Student: The target is a lipoprotein with this sequence: MFKTSRGRSLALKAFLATALIGISGCASDIMKNYIGQPVESVVLDYGPPTTVVELGPGERAYQWRKISTNVVSGSSSGEVRHTKHGTEYEETETPGYVERQECFYTFYARSSGGRWFITNFRKPKLECE
The starting minibinder is: QIPPFDFDEVSSKEELYEQIKKYAEYAARYGNEKALKMLFQDLSEEQKRYGYEQYEKYKRELQ

Modelled complex:
Amino acid sequence: MFKTSRGRSLALKAFLATALIGISGCASDIMKNYIGQPVESVVLDYGPPTTVVELGPGERAYQWRKISTNVVSGSSSGEVRHTKHGTEYEETETPGYVERQECFYTFYARSSGGRWFITNFRKPKLECE
Amino acid sequence: QIPPFDFDEVSSKEELYEQIKKYAEYAARYGNEKALKMLFQDLSEEQKRYGYEQYEKYKRELQ
Repeated sequence: MFKTSRGRSLALKAFLATALIGISGCASDIMKNYIGQPVESVVLDYGPPTTVVELGPGERAYQWRKISTNVVSGSSSGEVRHTKHGTEYEETETPGYVERQECFYTFYARSSGGRWFITNFRKPKLECE
Repeated sequence: QIPPFDFDEVSSKEELYEQIKKYAEYAARYGNEKALKMLFQDLSEEQKRYGYEQYEKYKRELQ
């Protein structure tokens, strides 16, 4: 009888990559909850849209513009460290700065019965999540 | 029928450019530059240039 050790394990971690692409920011999760709702639901929660654009017959985009201010912290660390070269004191300062980011939050809507219902949204840029 | 407006689900550069082309075709049919501007808002300058070229191309073809 031939004995062939053939348990080639083809199992592979293919789904690890899937998990990585599933990482979503908080804004996308919030926007997703409005799918199927009338546009008024967004207006009640966030105020009137900044821009409304007719995309075609019975199709609109409703967009909110928000200016986000990102404070990128400076780091200043005067630490004494024990390294393989002995005890060294090193001052490293990185000045902080303020970054302004323009963020757009866009819902797509379709007309039904004289009302506008959200059918989808555009995922905002990562830095706007 | 408006093509999907979700650039984030494309998995390749070719697929992205096909979606840009579809938006350009749609906008050209309705002569709607305002829609183009919004739809292309987050694209790179290279991607926008391609999209506007396609828009102008389709406008000429519809004449």
Where do they meet?

Tutor: On the target's strands around Val53, Leu55, Gln63, Phe104 and Tyr108, and its loop from Arg122 to Lys125. The binder uses mainly its N-terminal loop and second helix, plus Tyr26 on the first helix. All structures and binding effects here are a model's estimates, not measurements.

Student: Does P4L bind less well than the starting design?

Tutor: Yes, it is predicted to. Pro4, in the binder's loop, has no lasting contact, and with leucine the complex cannot be placed reliably. Losing proline's stiffness may matter here.

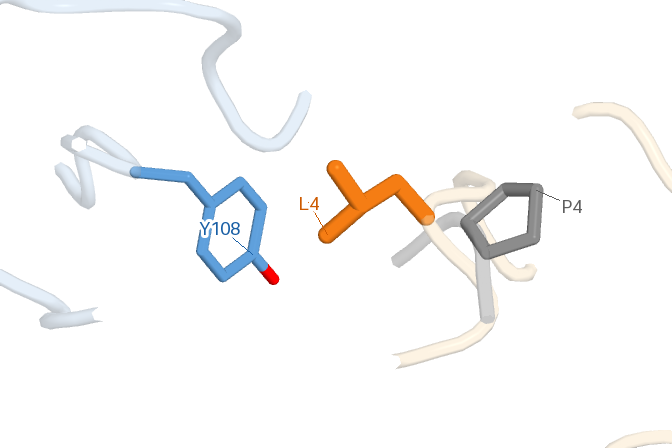
P4L near the target's Tyr108, with the old side chain gray, the new one orange and target residues blue. In every panel, a dashed line is a polar contact in that particular model; only those that persist from model to model count as bonds in the text.

Student: Is M38V/L39I expected to keep, gain or lose binding?

Tutor: Likely to gain, so both replacements stay. On the second helix, Met38 spans the target's Thr51, Val53, Ala61 and Gln63. Valine keeps Val53 and adds a backbone hydrogen bond to Arg122. Ile39 retains its own bond to Arg122 and reaches Leu55. Compact, branched side chains may seat the helix better, though neither can be credited alone.

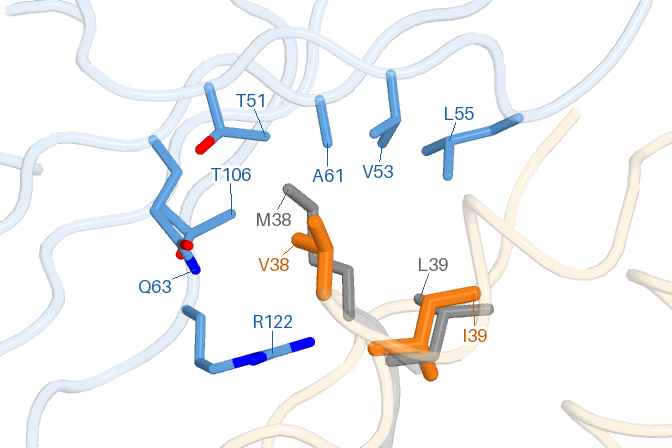
M38V/L39I with the target's Val53, Leu55, Gln63 and Arg122.

Student: I'm worried P4L might wreck binding on this new background. Should I be?

Tutor: No, here it should enhance it, and it is carried forward. Proline only grazes the target's Asn120, whereas leucine rests against Asn120 and Tyr108 and hydrogen-bonds to Tyr108 through its backbone. Unlike proline, it has a backbone NH to offer. Its value apparently depends on the changed helix.

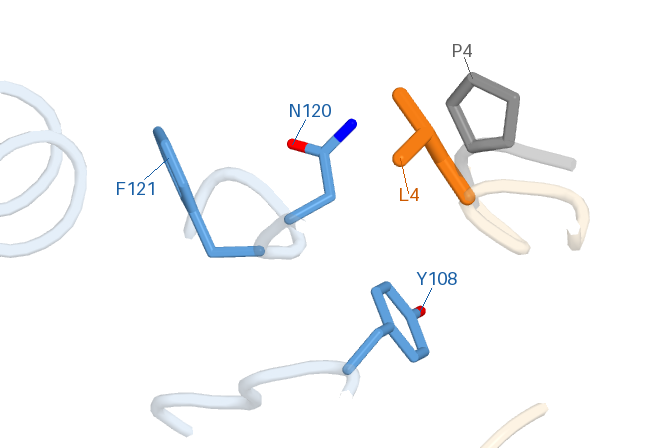
P4L beside the target's Tyr108, Asn120 and Phe121.

Student: Is the interaction likely to be reinforced by D6N?

Tutor: No, likely undermined. Either residue at this loop position just brushes the target's Arg122, but the binder's Leu4 loses its packing against Tyr108. The negative charge may help near that arginine.

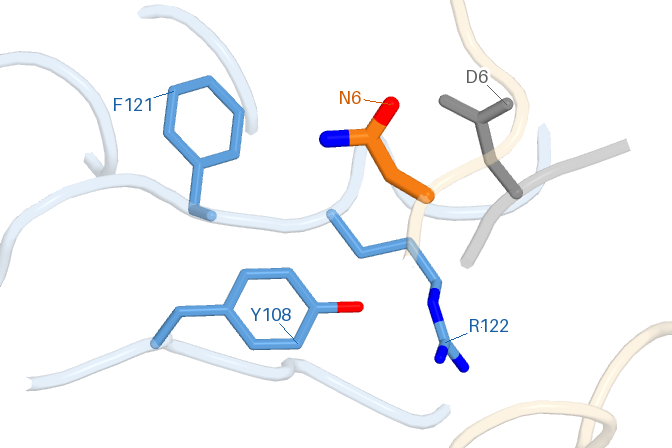
D6N near the target's Tyr108, Phe121 and Arg122.

Student: Does Q41E bind less well than the best design so far?

Tutor: Yes, far less well in the prediction. Gln41, on the second helix, hydrogen-bonds to the target's Gln63 and Thr106 and lies against Phe104 and Arg122. Glutamate yields no dependable complex, perhaps because a charge is costly to bury beside an aromatic ring.

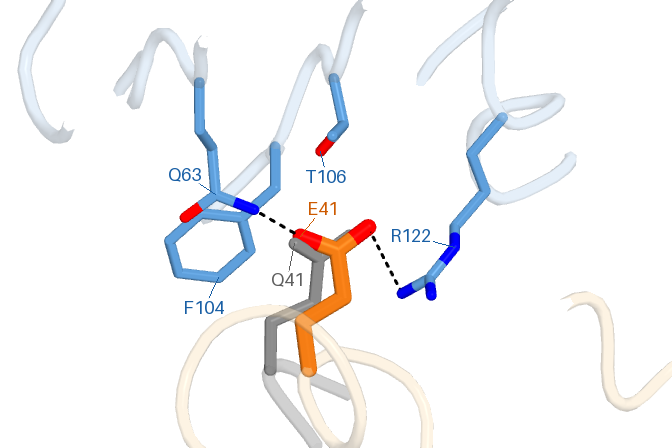
Q41E among the target's Gln63, Phe104, Thr106 and Arg122.

Student: Would Q41A keep, gain or lose binding?

Tutor: It is likely to gain, and joins the best design so far. Alanine gives up the hydrogen bonds but still touches the target's Phe104. The binder's Ala35 now meets Val53, and its Val38 meets Thr51 and bonds to Gln63, suggesting that a small neutral residue lets the helix settle closer.

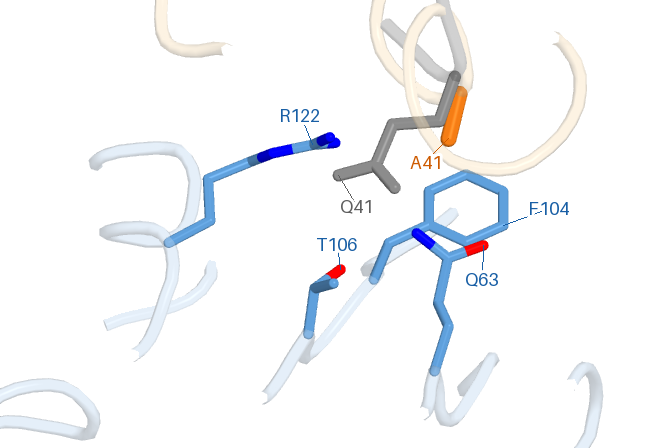
Q41A with the target's Gln63, Phe104, Thr106 and Arg122.

Student: With Ala41 in place, should I worry about D6N?

Tutor: Yes, binding is predicted to worsen sharply. Asp6 has no stable contact, and asparagine only skims the target's Arg122 and Lys123. However, the binder's Leu4 and Phe5 lose interactions with Tyr108, so the effect may run through loop shape.

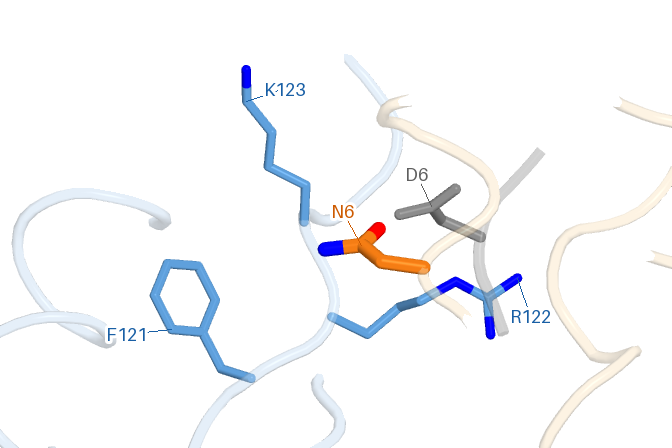
D6N beside the target's Phe121, Arg122 and Lys123.

Student: Is D6N/K34E likely to reinforce the interaction?

Tutor: No, likely to undermine it. On the second helix, Lys34 hydrogen-bonds to the target's Val52 backbone and leans on Val53; glutamate keeps only the latter contact. Asn6 remains marginal and the binder shifts. The drop is smaller than with D6N alone, so I wouldn't blame Glu34.

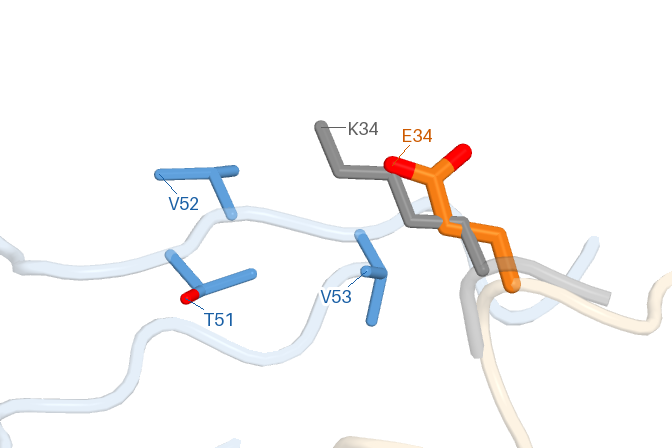
K34E beside the target's Thr51, Val52 and Val53.

Student: Does D8N bind less well?

Tutor: Yes, according to the prediction. Asp8, in the binder's loop, lightly touches the target's Lys123. Asparagine gains a hydrogen bond to that lysine's backbone, but the binder's Leu4 and Lys34 lose theirs. A negative charge probably suits this basic stretch better.

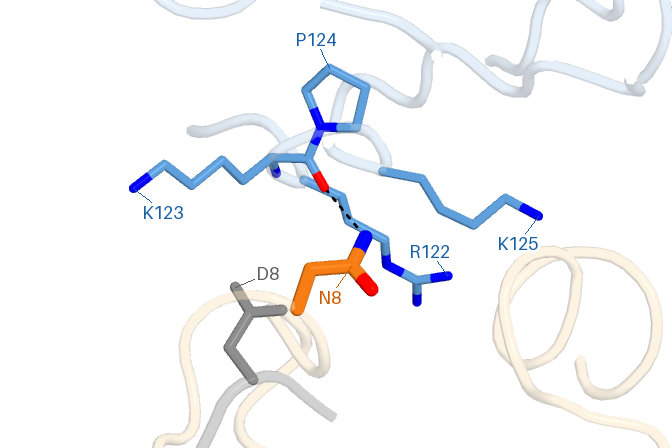
D8N along the target's loop from Arg122 to Lys125.

Student: What is expected of F5P/D6N: keeping, gaining or losing binding?

Tutor: Likely keeping it, without displacing the best design so far. Phe5 lies against the target's Leu55 and Tyr108 and bonds to Arg122, while proline hardly reaches Tyr108 and Asn6 stays clear. The binder shifts, bringing its Ile2 onto Leu55 and Phe7 onto Arg122, which may compensate.

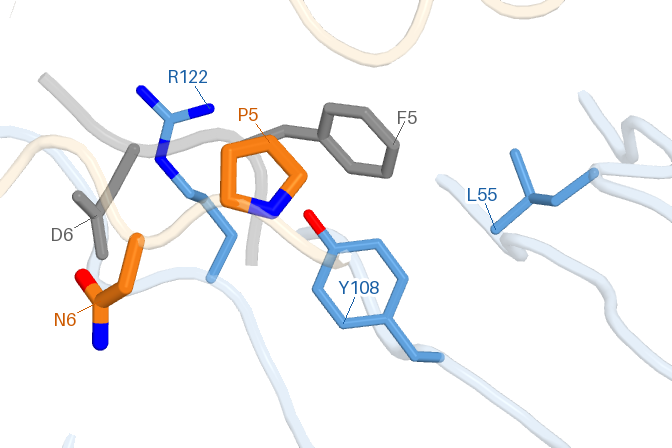
F5P/D6N near the target's Leu55, Tyr108 and Arg122.

Student: Might L4F/V38A wreck binding?

Tutor: Yes, a severe loss is predicted, with no trustworthy arrangement left. Leu4 normally engages the target's Tyr108 and Asn120, and Val38 covers Thr51, Val53 and Gln63. Phenylalanine could crowd one patch or alanine underfill the other; this mutant cannot separate them.

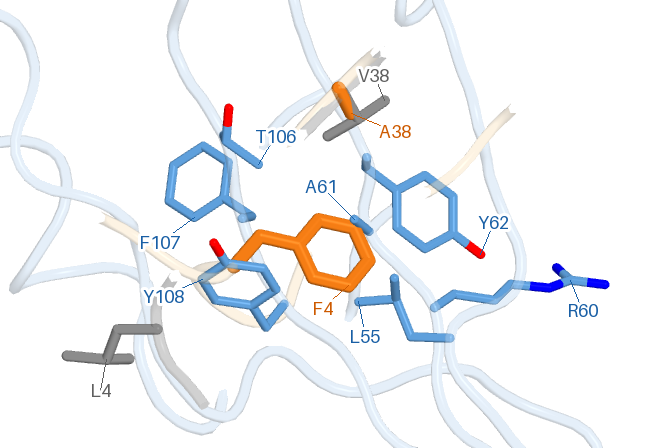
L4F/V38A laid onto the earlier pose, with the target's Leu55, Ala61, Thr106 and Tyr108.

Student: Is L36A likely to reinforce the interaction?

Tutor: No, likely to leave it as is, so Leu36 stays. Neither side chain at this second-helix position makes lasting contact with the target, which fits the indifference.

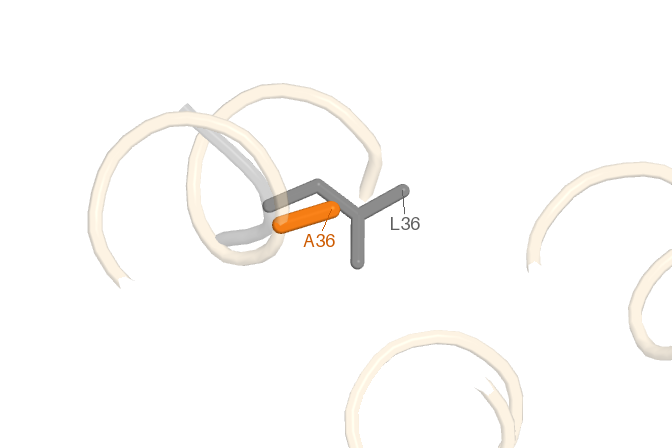
L36A, with no target residue close enough to draw.

Student: Does D8W bind less well than the best design so far?

Tutor: Yes, much less well, as modelled. Tryptophan loses aspartate's light touch on the target's Lys123 and finds no steady partner. The binder moves, and its Leu4 loses contacts with Tyr108 and Asn120. A bulky, uncharged ring seems ill suited here.

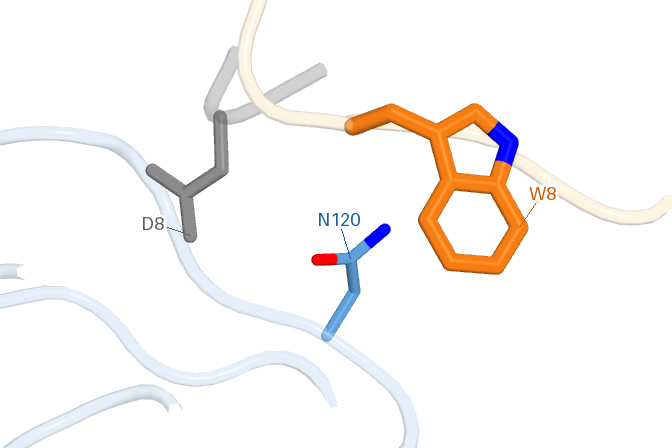
D8W near the target's Asn120, with the old binder laid onto the new pose.

Student: Should Y26F keep, gain or lose binding?

Tutor: It is likely to lose a great deal. Tyr26 only grazes the target's Leu55 here, yet phenylalanine leaves the binder's placement uncertain. In the starting design, Tyr26 hydrogen-bonds to the backbone of Leu55 and Gly56, so its hydroxyl may matter more than the present contact suggests.

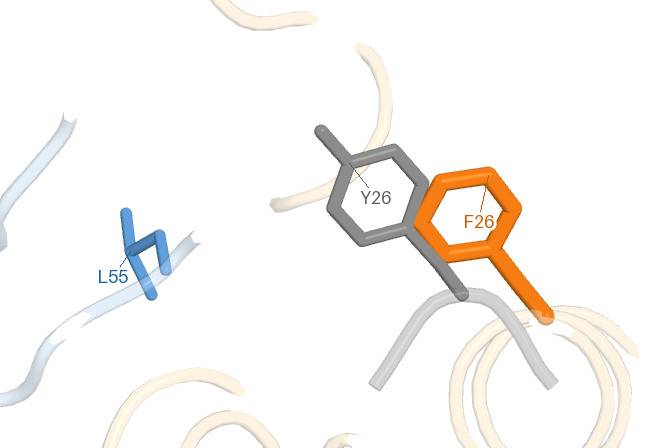
Y26F beside the target's Leu55.

Student: Should I be worried about F7P?

Tutor: No, it should enhance binding, and it is kept. Phe7 has no persistent contact, whereas proline sits against the target's Arg122. The binder shifts: its Ile2 and Leu4 give up Tyr108, but Ile2 gains Leu55, Asp8 settles against Lys123, and Tyr26 bonds to the Leu55 backbone. Proline may stiffen the loop in a useful shape.

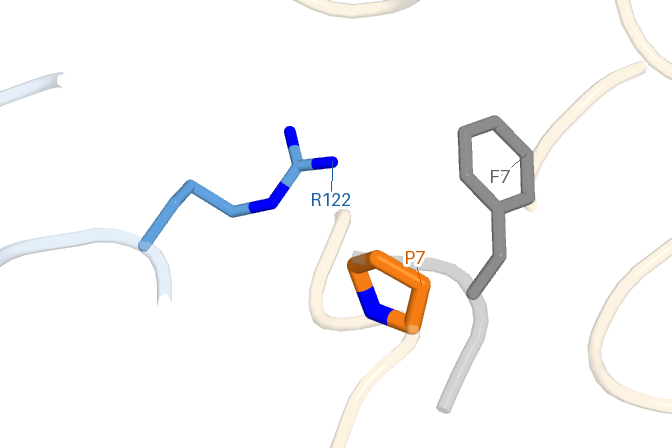
F7P beside the target's Arg122.

Student: Is the interaction likely to be reinforced by I2L?

Tutor: No, likely undermined badly. Near the binder's N-terminus, Ile2 touches the target's Leu55 and Glu59, while leucine keeps only Leu55. The two are the same size, so branching presumably decides the fit.

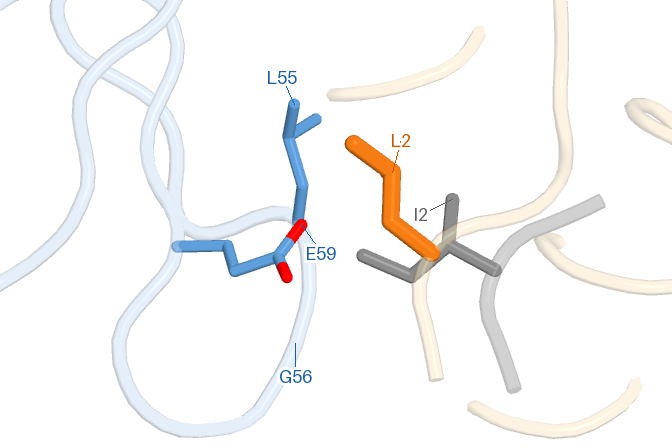
I2L with the target's Leu55, Gly56 and Glu59.

Student: Does A35L bind less well?

Tutor: Yes, it is predicted to be far weaker. Ala35, on the second helix, just skims the target's Val53, Glu54 and Leu55. Leucine presses against Leu55, but the binder's Ile2, Asp8 and Ile39 each lose a contact. There seems to be little spare room.

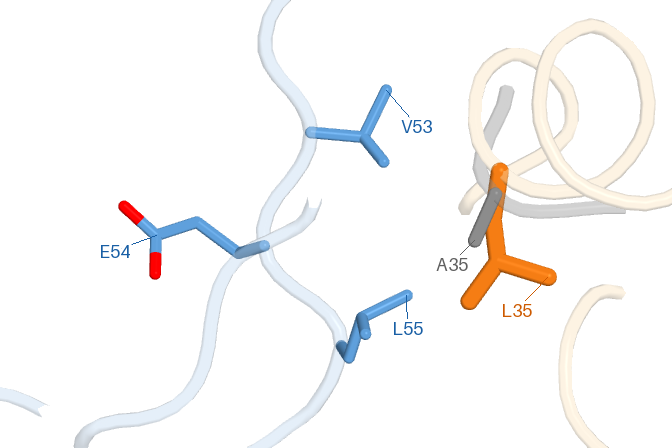
A35L facing the target's Val53, Glu54 and Leu55.

Student: Is Y23N/A35T expected to keep, gain or lose binding?

Tutor: Likely to lose heavily. Tyr23, on the first helix, and Ala35 both lie lightly against the target's Leu55. The mutant docks differently, with Asn23 near the target's Val43 and Pro48, and Thr35 hydrogen-bonded to its Glu40. Either polar replacement could disfavor the original hydrophobic patch.

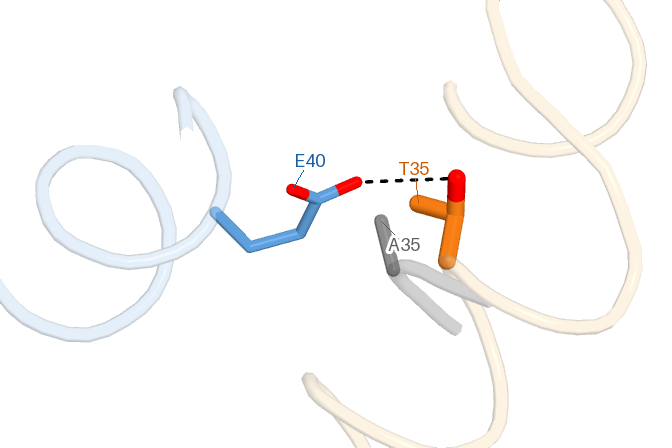
A35T near the target's Glu40, with the old binder laid onto the new pose.

Student: Could D8K wreck binding?

Tutor: Yes, it is predicted to worsen greatly. Both side chains touch the target's Lys123, so contacts alone don't explain it. Repulsion from Arg122, Lys123 and Lys125 is plausible, and fits the losses when Asn or Trp removes the negative charge.

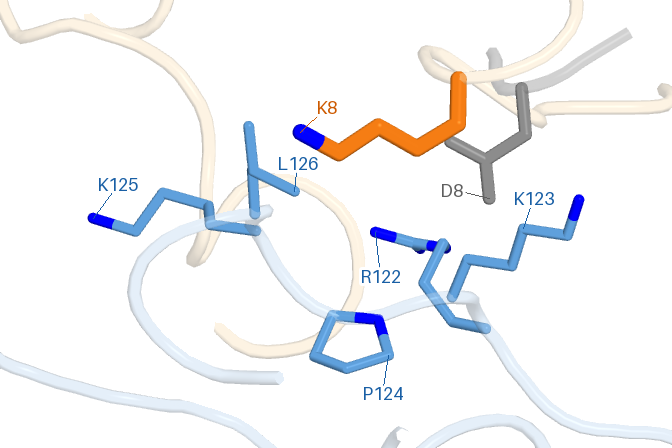
D8K along the target's loop from Arg122 to Leu126.

Student: Which design comes out best overall?

Tutor: The one carrying P4L/F7P/M38V/L39I/Q41A, predicted to bind far better than the start, with a confidently modelled interface: QIPLFDPDEVSSKEELYEQIKKYAEYAARYGNEKALKVIFADLSEEQKRYGYEQYEKYKRELQ

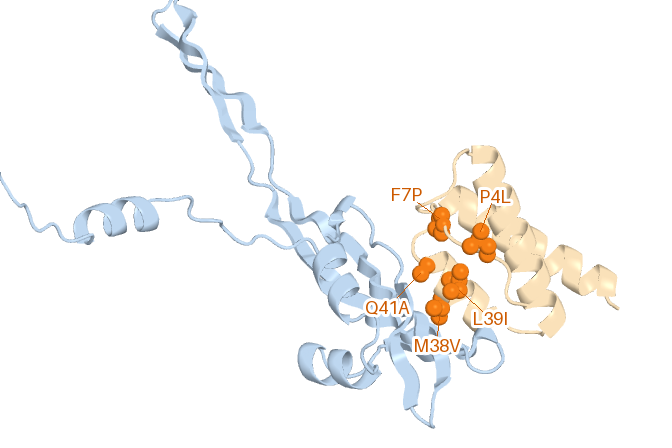
The final complex, with the target pale blue, the binder pale orange and side chains that differ from the start as orange spheres.

Student: So what does this target want from a binder?

Tutor: The predictions favor compact hydrophobic side chains against its strands: the binder's Val38 over Thr51, Val53 and Gln63, paired with Ile39 against Leu55 and Tyr108, plus alanine at 35 and at 41, the latter facing Phe104. Around the target's Leu55, they favor isoleucine at binder position 2 and tyrosine at 26, whose hydroxyl can reach the backbone.

Along the target's basic loop, they favor Pro7 against Arg122 and acidic Asp8 by Lys123, which also forms a salt bridge with the binder's Glu9. Leu4 helps only after the changes at 38 and 39, and position 36 tolerates alanine.

They disfavor bulk at 35, glutamate at 41, leucine at 2, phenylalanine at 26, and removing the negative charge at 8 or, as a lone change, at 6.